# Shaping a minibinder against ribosomal protein bS6

A tryptophan on a β-strand marks this site on bS6, a small ribosomal subunit protein from Pseudomonadota. Its broad ring lies among hydrophobic and charged side chains, and the site extends to a loop, a short helix and the C-terminal tail.

Target sequence: MPLYETVIIARQDLASDDIDKLSEKFSKLITDDGGKVVSTEYWGLRNFAYKIKKYSRGHYILLNLDAKVSSVKELERVVGFNEDVLRCQIFKVEKHEEKTSLFVSTKASLAKSESKKDKKPTELDLKIASVRIEV

Starting binder, 71 residues: SEEAKLAAVRRKKRIFKRMLILNDLPYSPAVERQLDKVESEEQFEQLFDQLMEIFKEEGLPADVGKDFFQQ

This is the structural model for those sequences.
Amino acid sequence: MPLYETVIIARQDLASDDIDKLSEKFSKLITDDGGKVVSTEYWGLRNFAYKIKKYSRGHYILLNLDAKVSSVKELERVVGFNEDVLRCQIFKVEKHEEKTSLFVSTKASLAKSESKKDKKPTELDLKIASVRIEV
Amino acid sequence: SEEAKLAAVRRKKRIFKRMLILNDLPYSPAVERQLDKVESEEQFEQLFDQLMEIFKEEGLPADVGKDFFQQ
């Protein structure tokens, strides 16, 4: 079965018990449909770059999943309707701690080079490219 | 061990990529190429600090990344 990383951002005003219940609820949806929750991570209560639904912070929860795509789509739907969840993002991965769906985006990069994105790098891209890290 | 150190670096790079995307901060092939060069926590910190400074100069909210990777 494919591997997915699902990052769920929950309301800042939830207690740790509520976070545990959310994680268990969403994990059960995957396991009931025959998938596996390989692991879970709690990344903490973190400040956002931009407010989400008027919240400035949220609880980051990661579910590492080994599940079929239909199960993950249903999870995304259920998570999206949960009032305690501010945002959910799913990343398809090749292996745990491997590159994400960037491999799939190779075709998108090719399409981009055939479109108007055939221009020189932006000033931001040039600044980023000039970053030097020492050995 | 060396495997554990490398795994910790890979985890930081993964989280940083997710943090950029989830916070609508720029994640481009240029960022990806710089992350690919990182093989140590020291190199990650150097890249992180310089990228945050660039984002700050561009008027982007750069402080959000600090609470993921600092004590």

The binder's first helix lay against the target's strands, including the tryptophan, W43. Helices 2 and 3 met the target's short helix and tail, while helix 4 followed target residues 46–49.

All structures and outcomes here were computed, and none was measured. Each design was made from, and compared with, the best so far, called the template. Mutations always refer to the binder.

## 1. A30V+V31T+D63N

This design ranked higher than the start and became the template. In helix 2, V30 kept alanine's contacts with target D125 and I128 and also reached A129, whereas T31 only grazed I128. In helix 4, N63 gained a hydrogen bond to the backbone of target F48. Either new contact may have helped.

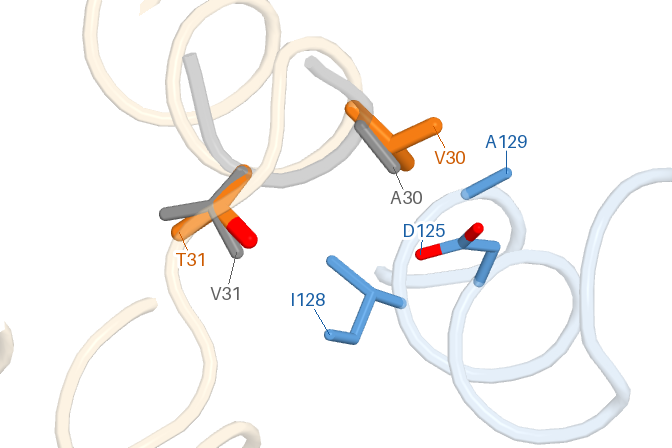
A30V and V31T near target D125, I128 and A129, with old side chains gray, new ones orange and target residues blue. Each close-up shows one of several predicted models, with close polar atoms joined by dashes; the text goes by what most predictions agree on, which may be fewer bonds.

## 2. P29A+V30I+N63Q

Predicted affinity was far lower. The binder could not be placed reliably, so no contacts explain the result. The template's V30 and N63 had both touched the target, while its P29 had no steady contact but may have helped shape the start of helix 2.

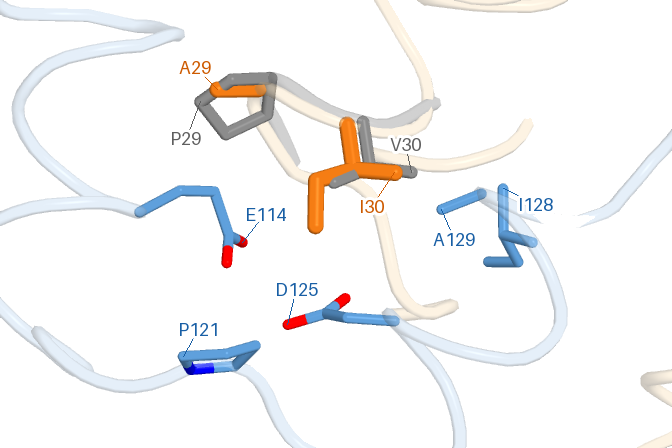
V30I and P29A, with target P121, D125, I128 and A129.

## 3. R18Y

The modelled interaction got much stronger, and Y18 was carried forward. Arginine in this helix 1 position had formed a salt bridge with target E5 and rested against W43 and F91. Tyrosine kept those neighbours, added target V7 and T100, and hydrogen-bonded to E5 and T100. A ring tipped with a hydroxyl probably suits this hydrophobic patch with polar edges. Binder R10 and D36 also gained salt bridges to target E98 and K99, respectively.

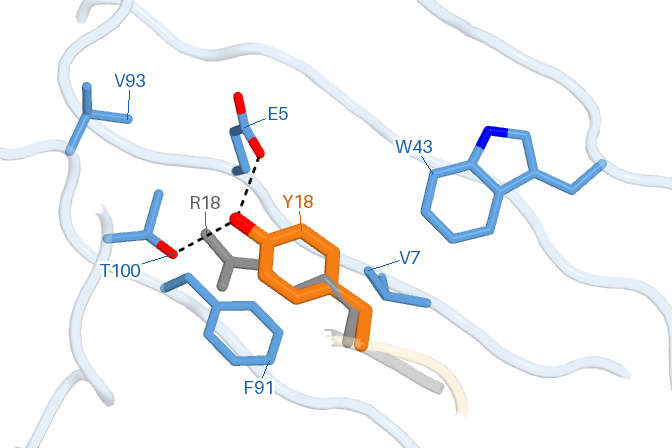
R18Y among target E5, V7, W43, F91 and T100.

## 4. R11F+L25F+T31S

These mutations ranked far lower. In helix 1, F11 gave up arginine's salt bridge to target E41 and only brushed E41 and W43. F25, in the following loop, met target A49 as leucine had, and S31 remained marginal to target I128. The lost charge pair is one plausible cause.

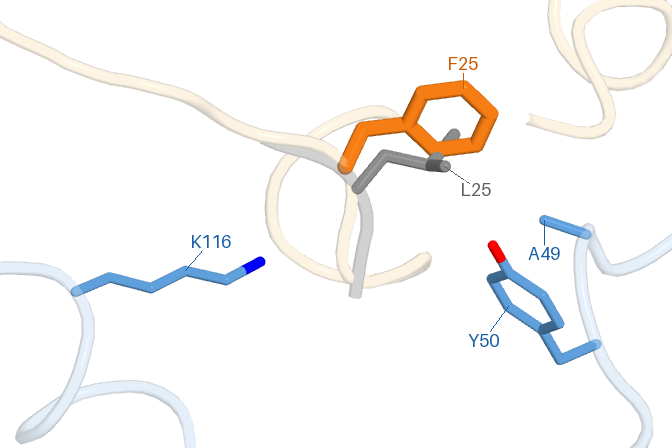
L25F near target A49, Y50 and K116.

## 5. E45Q+F48N+D49N

Predicted affinity was higher, and all three mutations entered the template. None of these helix 3 positions touched the target steadily, before or after. Elsewhere, binder F68 traded target W43 for Y60, and binder R10 lost its salt bridge. The contacts do not explain the gain, which might reflect the removal of two negative charges or a change in the binder's own packing.

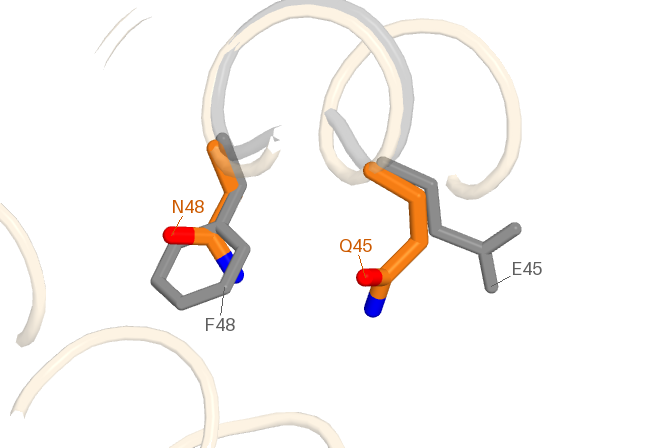
E45Q and F48N, with no target residue close enough to draw.

## 6. I21V

The rank was essentially unchanged, so the template stayed. Valine in helix 1 leaned against target F91 as isoleucine had, and binder L22 now reached that ring too. The extra carbon of isoleucine appeared dispensable.

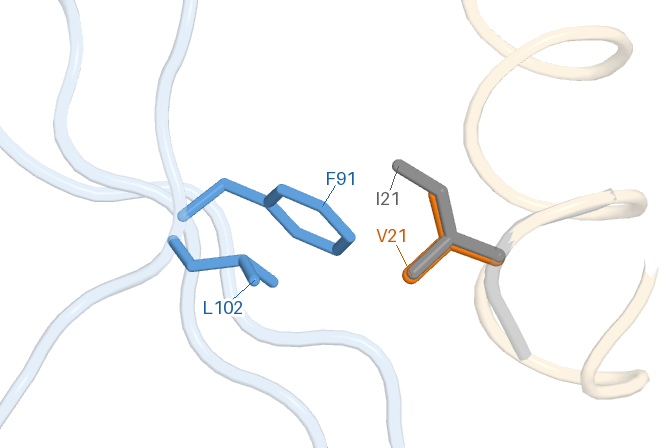
I21V beside target F91 and L102.

## 7. D24Q+V30Y+Q43F

The modelled interaction got weaker. Loop residue Q24 still touched target R87 but could not form aspartate's salt bridge. Y30 left target I128 and A129 to lie against P121 and D125, perhaps being too large for valine's place. In helix 3, F43 spread from target I133 to E134 and V135, yet the combination still fell short.

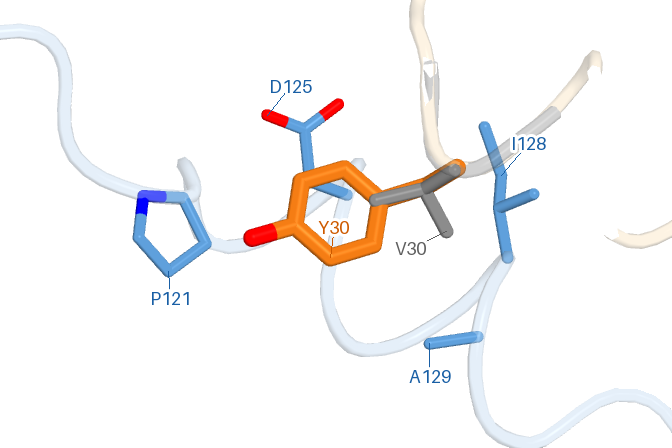
V30Y with target P121, D125, I128 and A129.

## 8. E32Q+S40T+A62S

Predicted affinity stayed about level, and the template was retained. Q32, in helix 2, lost glutamate's salt bridge to target K99, while loop positions 40 and 62 remained without steady contacts. That bridge seemed expendable, possibly because binder D36 also paired with K99.

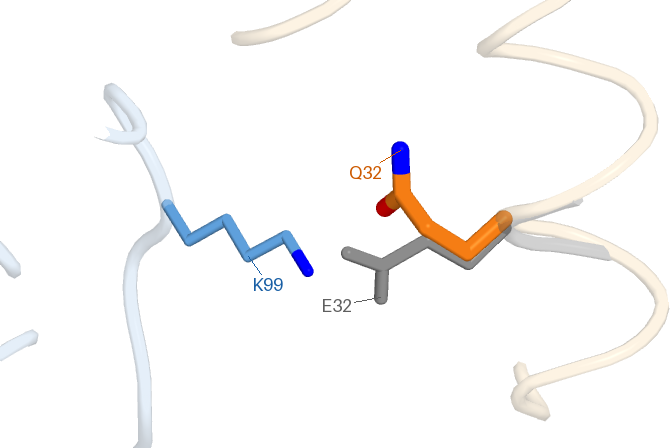
E32Q near target K99.

## 9. R14F+L51A+I54Y

The design ranked far lower, and the binder shifted on the target. F14, in helix 1, touched target E5, W43 and L62 but forfeited arginine's salt bridges to E5 and E41. In helix 3, A51 lost target I128, and Y54 exchanged I128 for L124 while keeping K127. Two separate parts of the interface were disturbed, and either could account for the drop.

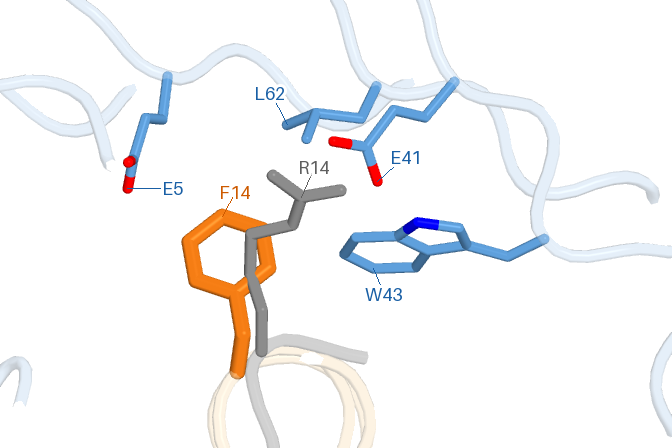
R14F among target E5, E41, W43 and L62.

## 10. E58F

This single mutation lowered predicted affinity. Glutamate in helix 3 had formed a salt bridge with target K127. Phenylalanine covered more of the target helix, touching E123, L124 and K127, and binder E57 took over the bridge. Even so, an acid apparently suited this partly charged surface better than a ring.

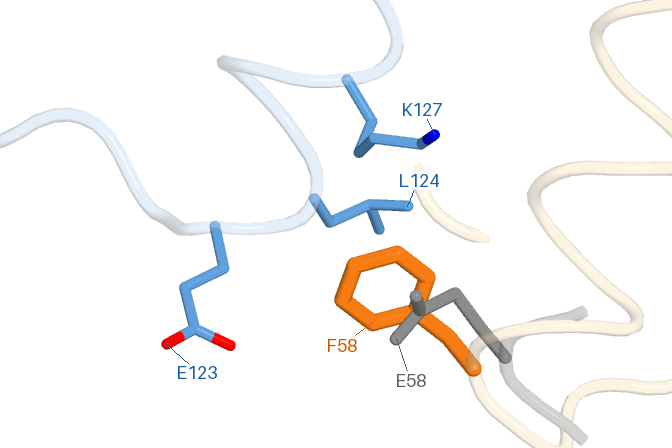
E58F against target E123, L124 and K127.

## 11. L22N+D36M+Q43M

The modelled interaction became much weaker. Leucine in helix 1 had nestled against target V7, I9, R87 and Q89. N22 kept the backbone hydrogen bond to R87, but its packing shrank to I9 and Q89. M36 lost the salt bridge to target K99, and M43 added target V135. Placing an amide on a hydrophobic patch was probably costly, though it was not tested alone.

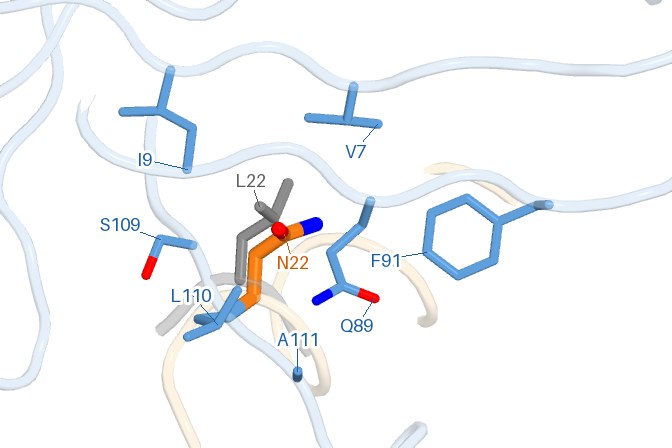
L22N near target V7, I9, Q89 and F91.

## 12. V30A

Restoring alanine left the rank about the same, and the template kept valine. A30 still touched target D125 and I128, losing only A129. That extra contact therefore seemed to matter little, at least in this template.

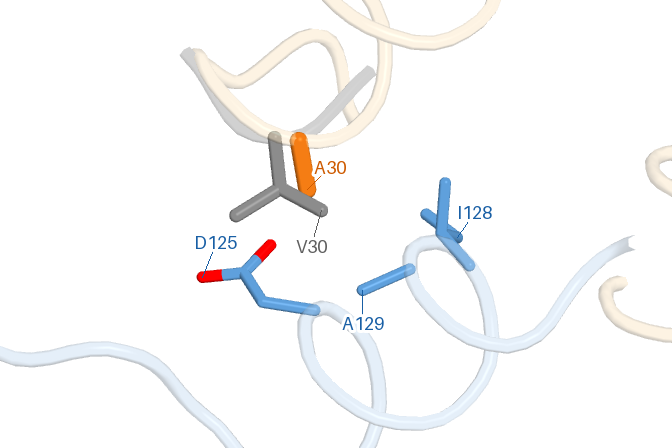
V30A beside target D125, I128 and A129.

## 13. F68S

Predicted affinity fell sharply. Phenylalanine in helix 4 had lain against target R46 and Y60, whereas serine touched G44 and R46. Binder Y18 also lost its packing with target E5 and V7. The large ring may both fill space and steady the neighbouring interface.

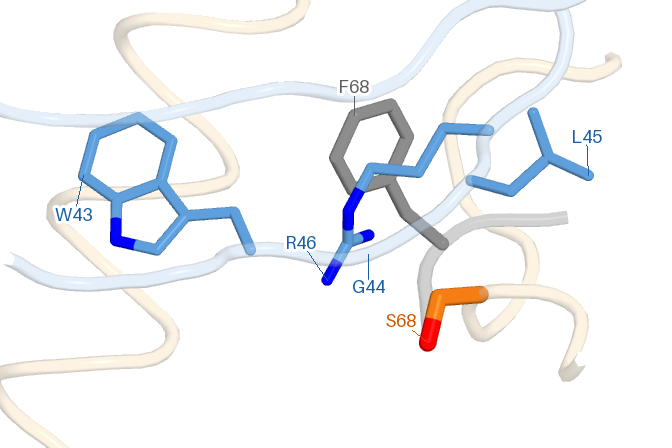
F68S near target W43, G44, L45 and R46, with the old binder laid onto the new pose.

## 14. R14Q+K17D+K37R

Together these ranked far lower, with the binder displaced. Q14 offered a hydrogen bond to target E5 in place of salt bridges to E5 and E41. D17 lost lysine's hydrogen bonds to target T100, and R37 lost a faint contact with target I133. Stripping positive charge from helix 1 probably weakened its attraction to the nearby target glutamates.

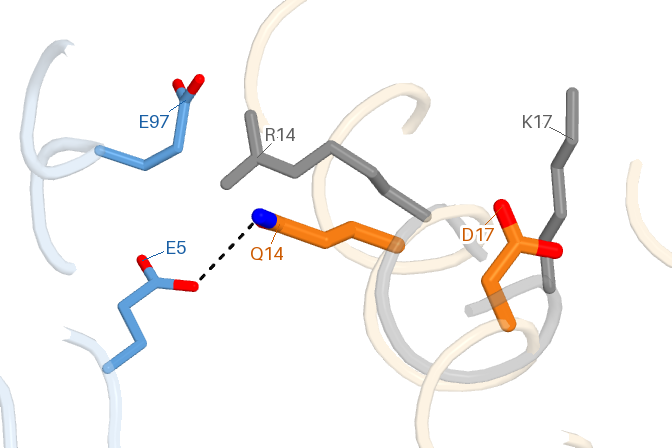
R14Q and K17D near target E5 and E97, with the old binder laid onto the new pose.

## 15. Y18Q+Q43I+V64I

The modelled interaction was far weaker. Q18 retained a hydrogen bond to target E5 and contact with F91, but no longer reached V7, W43 or T100. I43 added target V135, and I64 met target A49 as valine had. Loss of the tyrosine ring was the likeliest cause, since an amide covers much less hydrophobic surface.

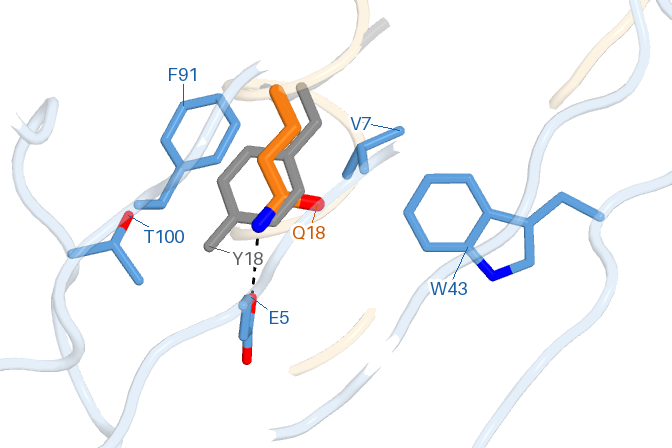
Y18Q among target E5, V7, W43, F91 and T100.

## 16. V30E+I54Y+L60W

Predicted affinity was much lower, and the binding pose moved. E30 kept valine's neighbours, which put an acid beside target D125. Y54 touched target K127 but again missed I128, and W60 lost leucine's slight contacts with target Y50 and L124. Charge repulsion and excess bulk were both possible causes.

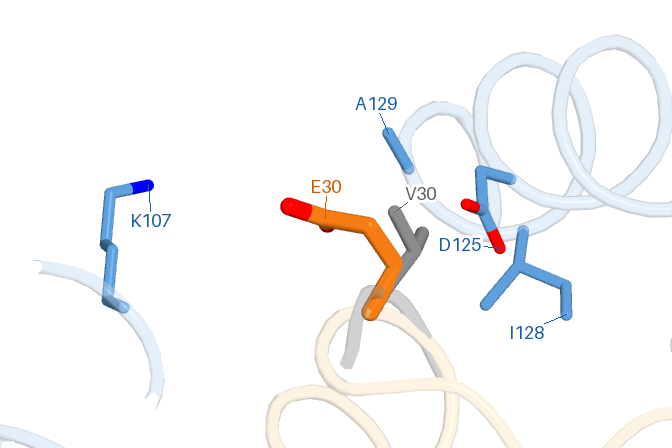
V30E with target K107, D125, I128 and A129.

## 17. E32R

Reversing this charge sent the design far lower in rank. R32 lost the salt bridge to target K99 and found no steady partner, while binder K17 and Y18 lost hydrogen bonds to target T100. Because neutral glutamine had been tolerated in design 8, repulsion from K99 is a better explanation than the missing bridge alone.

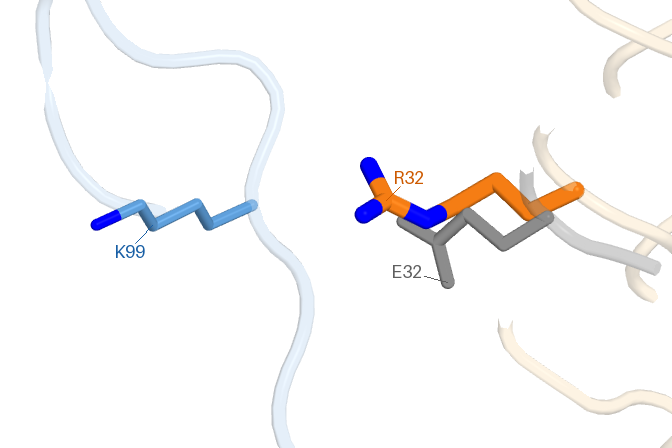
E32R near target K99.

## 18. F68I

The modelled interaction weakened, though less than with serine. Isoleucine only skimmed target R46 and did not reach Y60. Hydrophobic character alone seemed insufficient here, suggesting a need for the reach and flat face of phenylalanine.

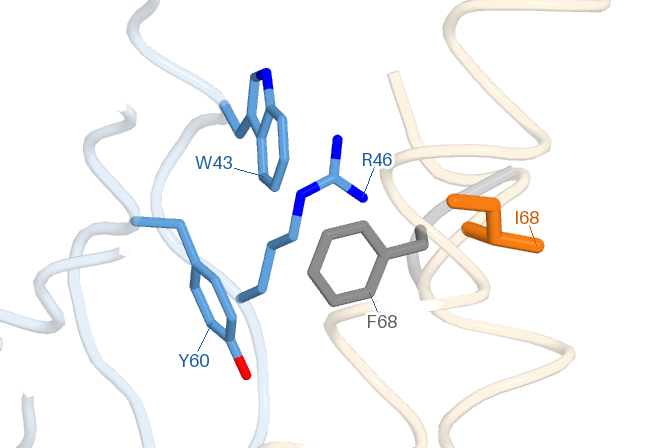
F68I near target W43, R46 and Y60.

## 19. R14K+Y18S+Q43E

The design ranked lower than the template. K14 preserved the salt bridge to target E5 but not to E41. S18 still touched target W43 and F91 but lacked tyrosine's hydrogen bonds, and E43 stayed against target I133. Shorter side chains at 14 and 18 probably both contributed, although the contacts do not explain why the loss was milder than in design 15.

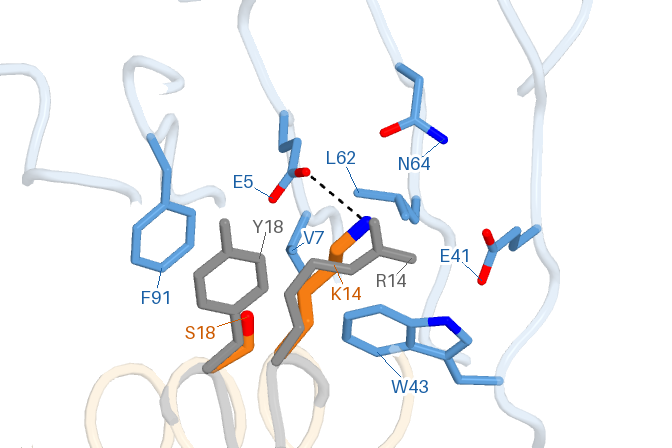
Y18S and R14K with target E5, V7, E41, W43 and F91.

## What this target wants

Design 5 was the best overall and ranked far higher than the start, with a confidently predicted interface. It carried R18Y+A30V+V31T+E45Q+F48N+D49N+D63N.

Final binder: SEEAKLAAVRRKKRIFKYMLILNDLPYSPVTERQLDKVESEEQFQQLNNQLMEIFKEEGLPANVGKDFFQQ

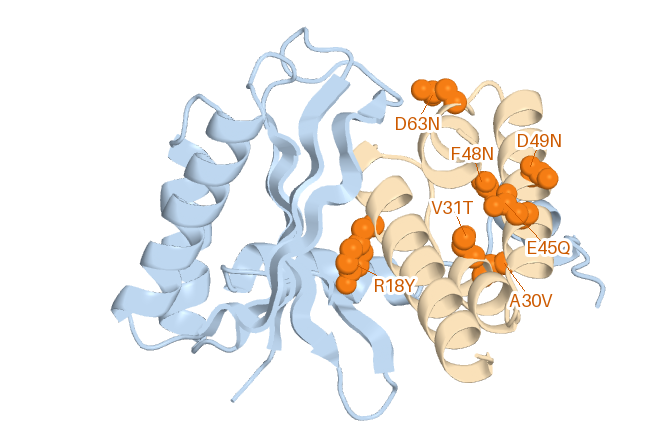
The final complex, with the target pale blue, the binder pale orange and side chains that differ from the start shown as orange spheres.

The predictions favor tyrosine at binder position 18, covering target V7, W43 and F91 while hydrogen-bonding to E5 and T100. They also favor phenylalanine at 68, against target R46 and Y60, and an acid at 58, facing target K127. Each preference was supported by a single mutation.

Evidence from combined mutations is less certain. It favors binder R11 and R14 toward the target's acidic strand residues, K17 beside target T100, and L22 against target V7 and I9. Aliphatic side chains at binder positions 51 and 54 appear to suit target I128, and neutral polar ones at 45, 48 and 49 were favored as a group. Position 21 accepted isoleucine or valine, and position 30 valine or alanine.

The predictions argue against positive charge at binder position 32 and smaller side chains at 68 and, more tentatively, at 18. Bulky or acidic residues at 30 also appeared only in lower-ranking designs. Every design that replaced a salt-bridging residue with phenylalanine ranked lower, even when the ring touched more of the target.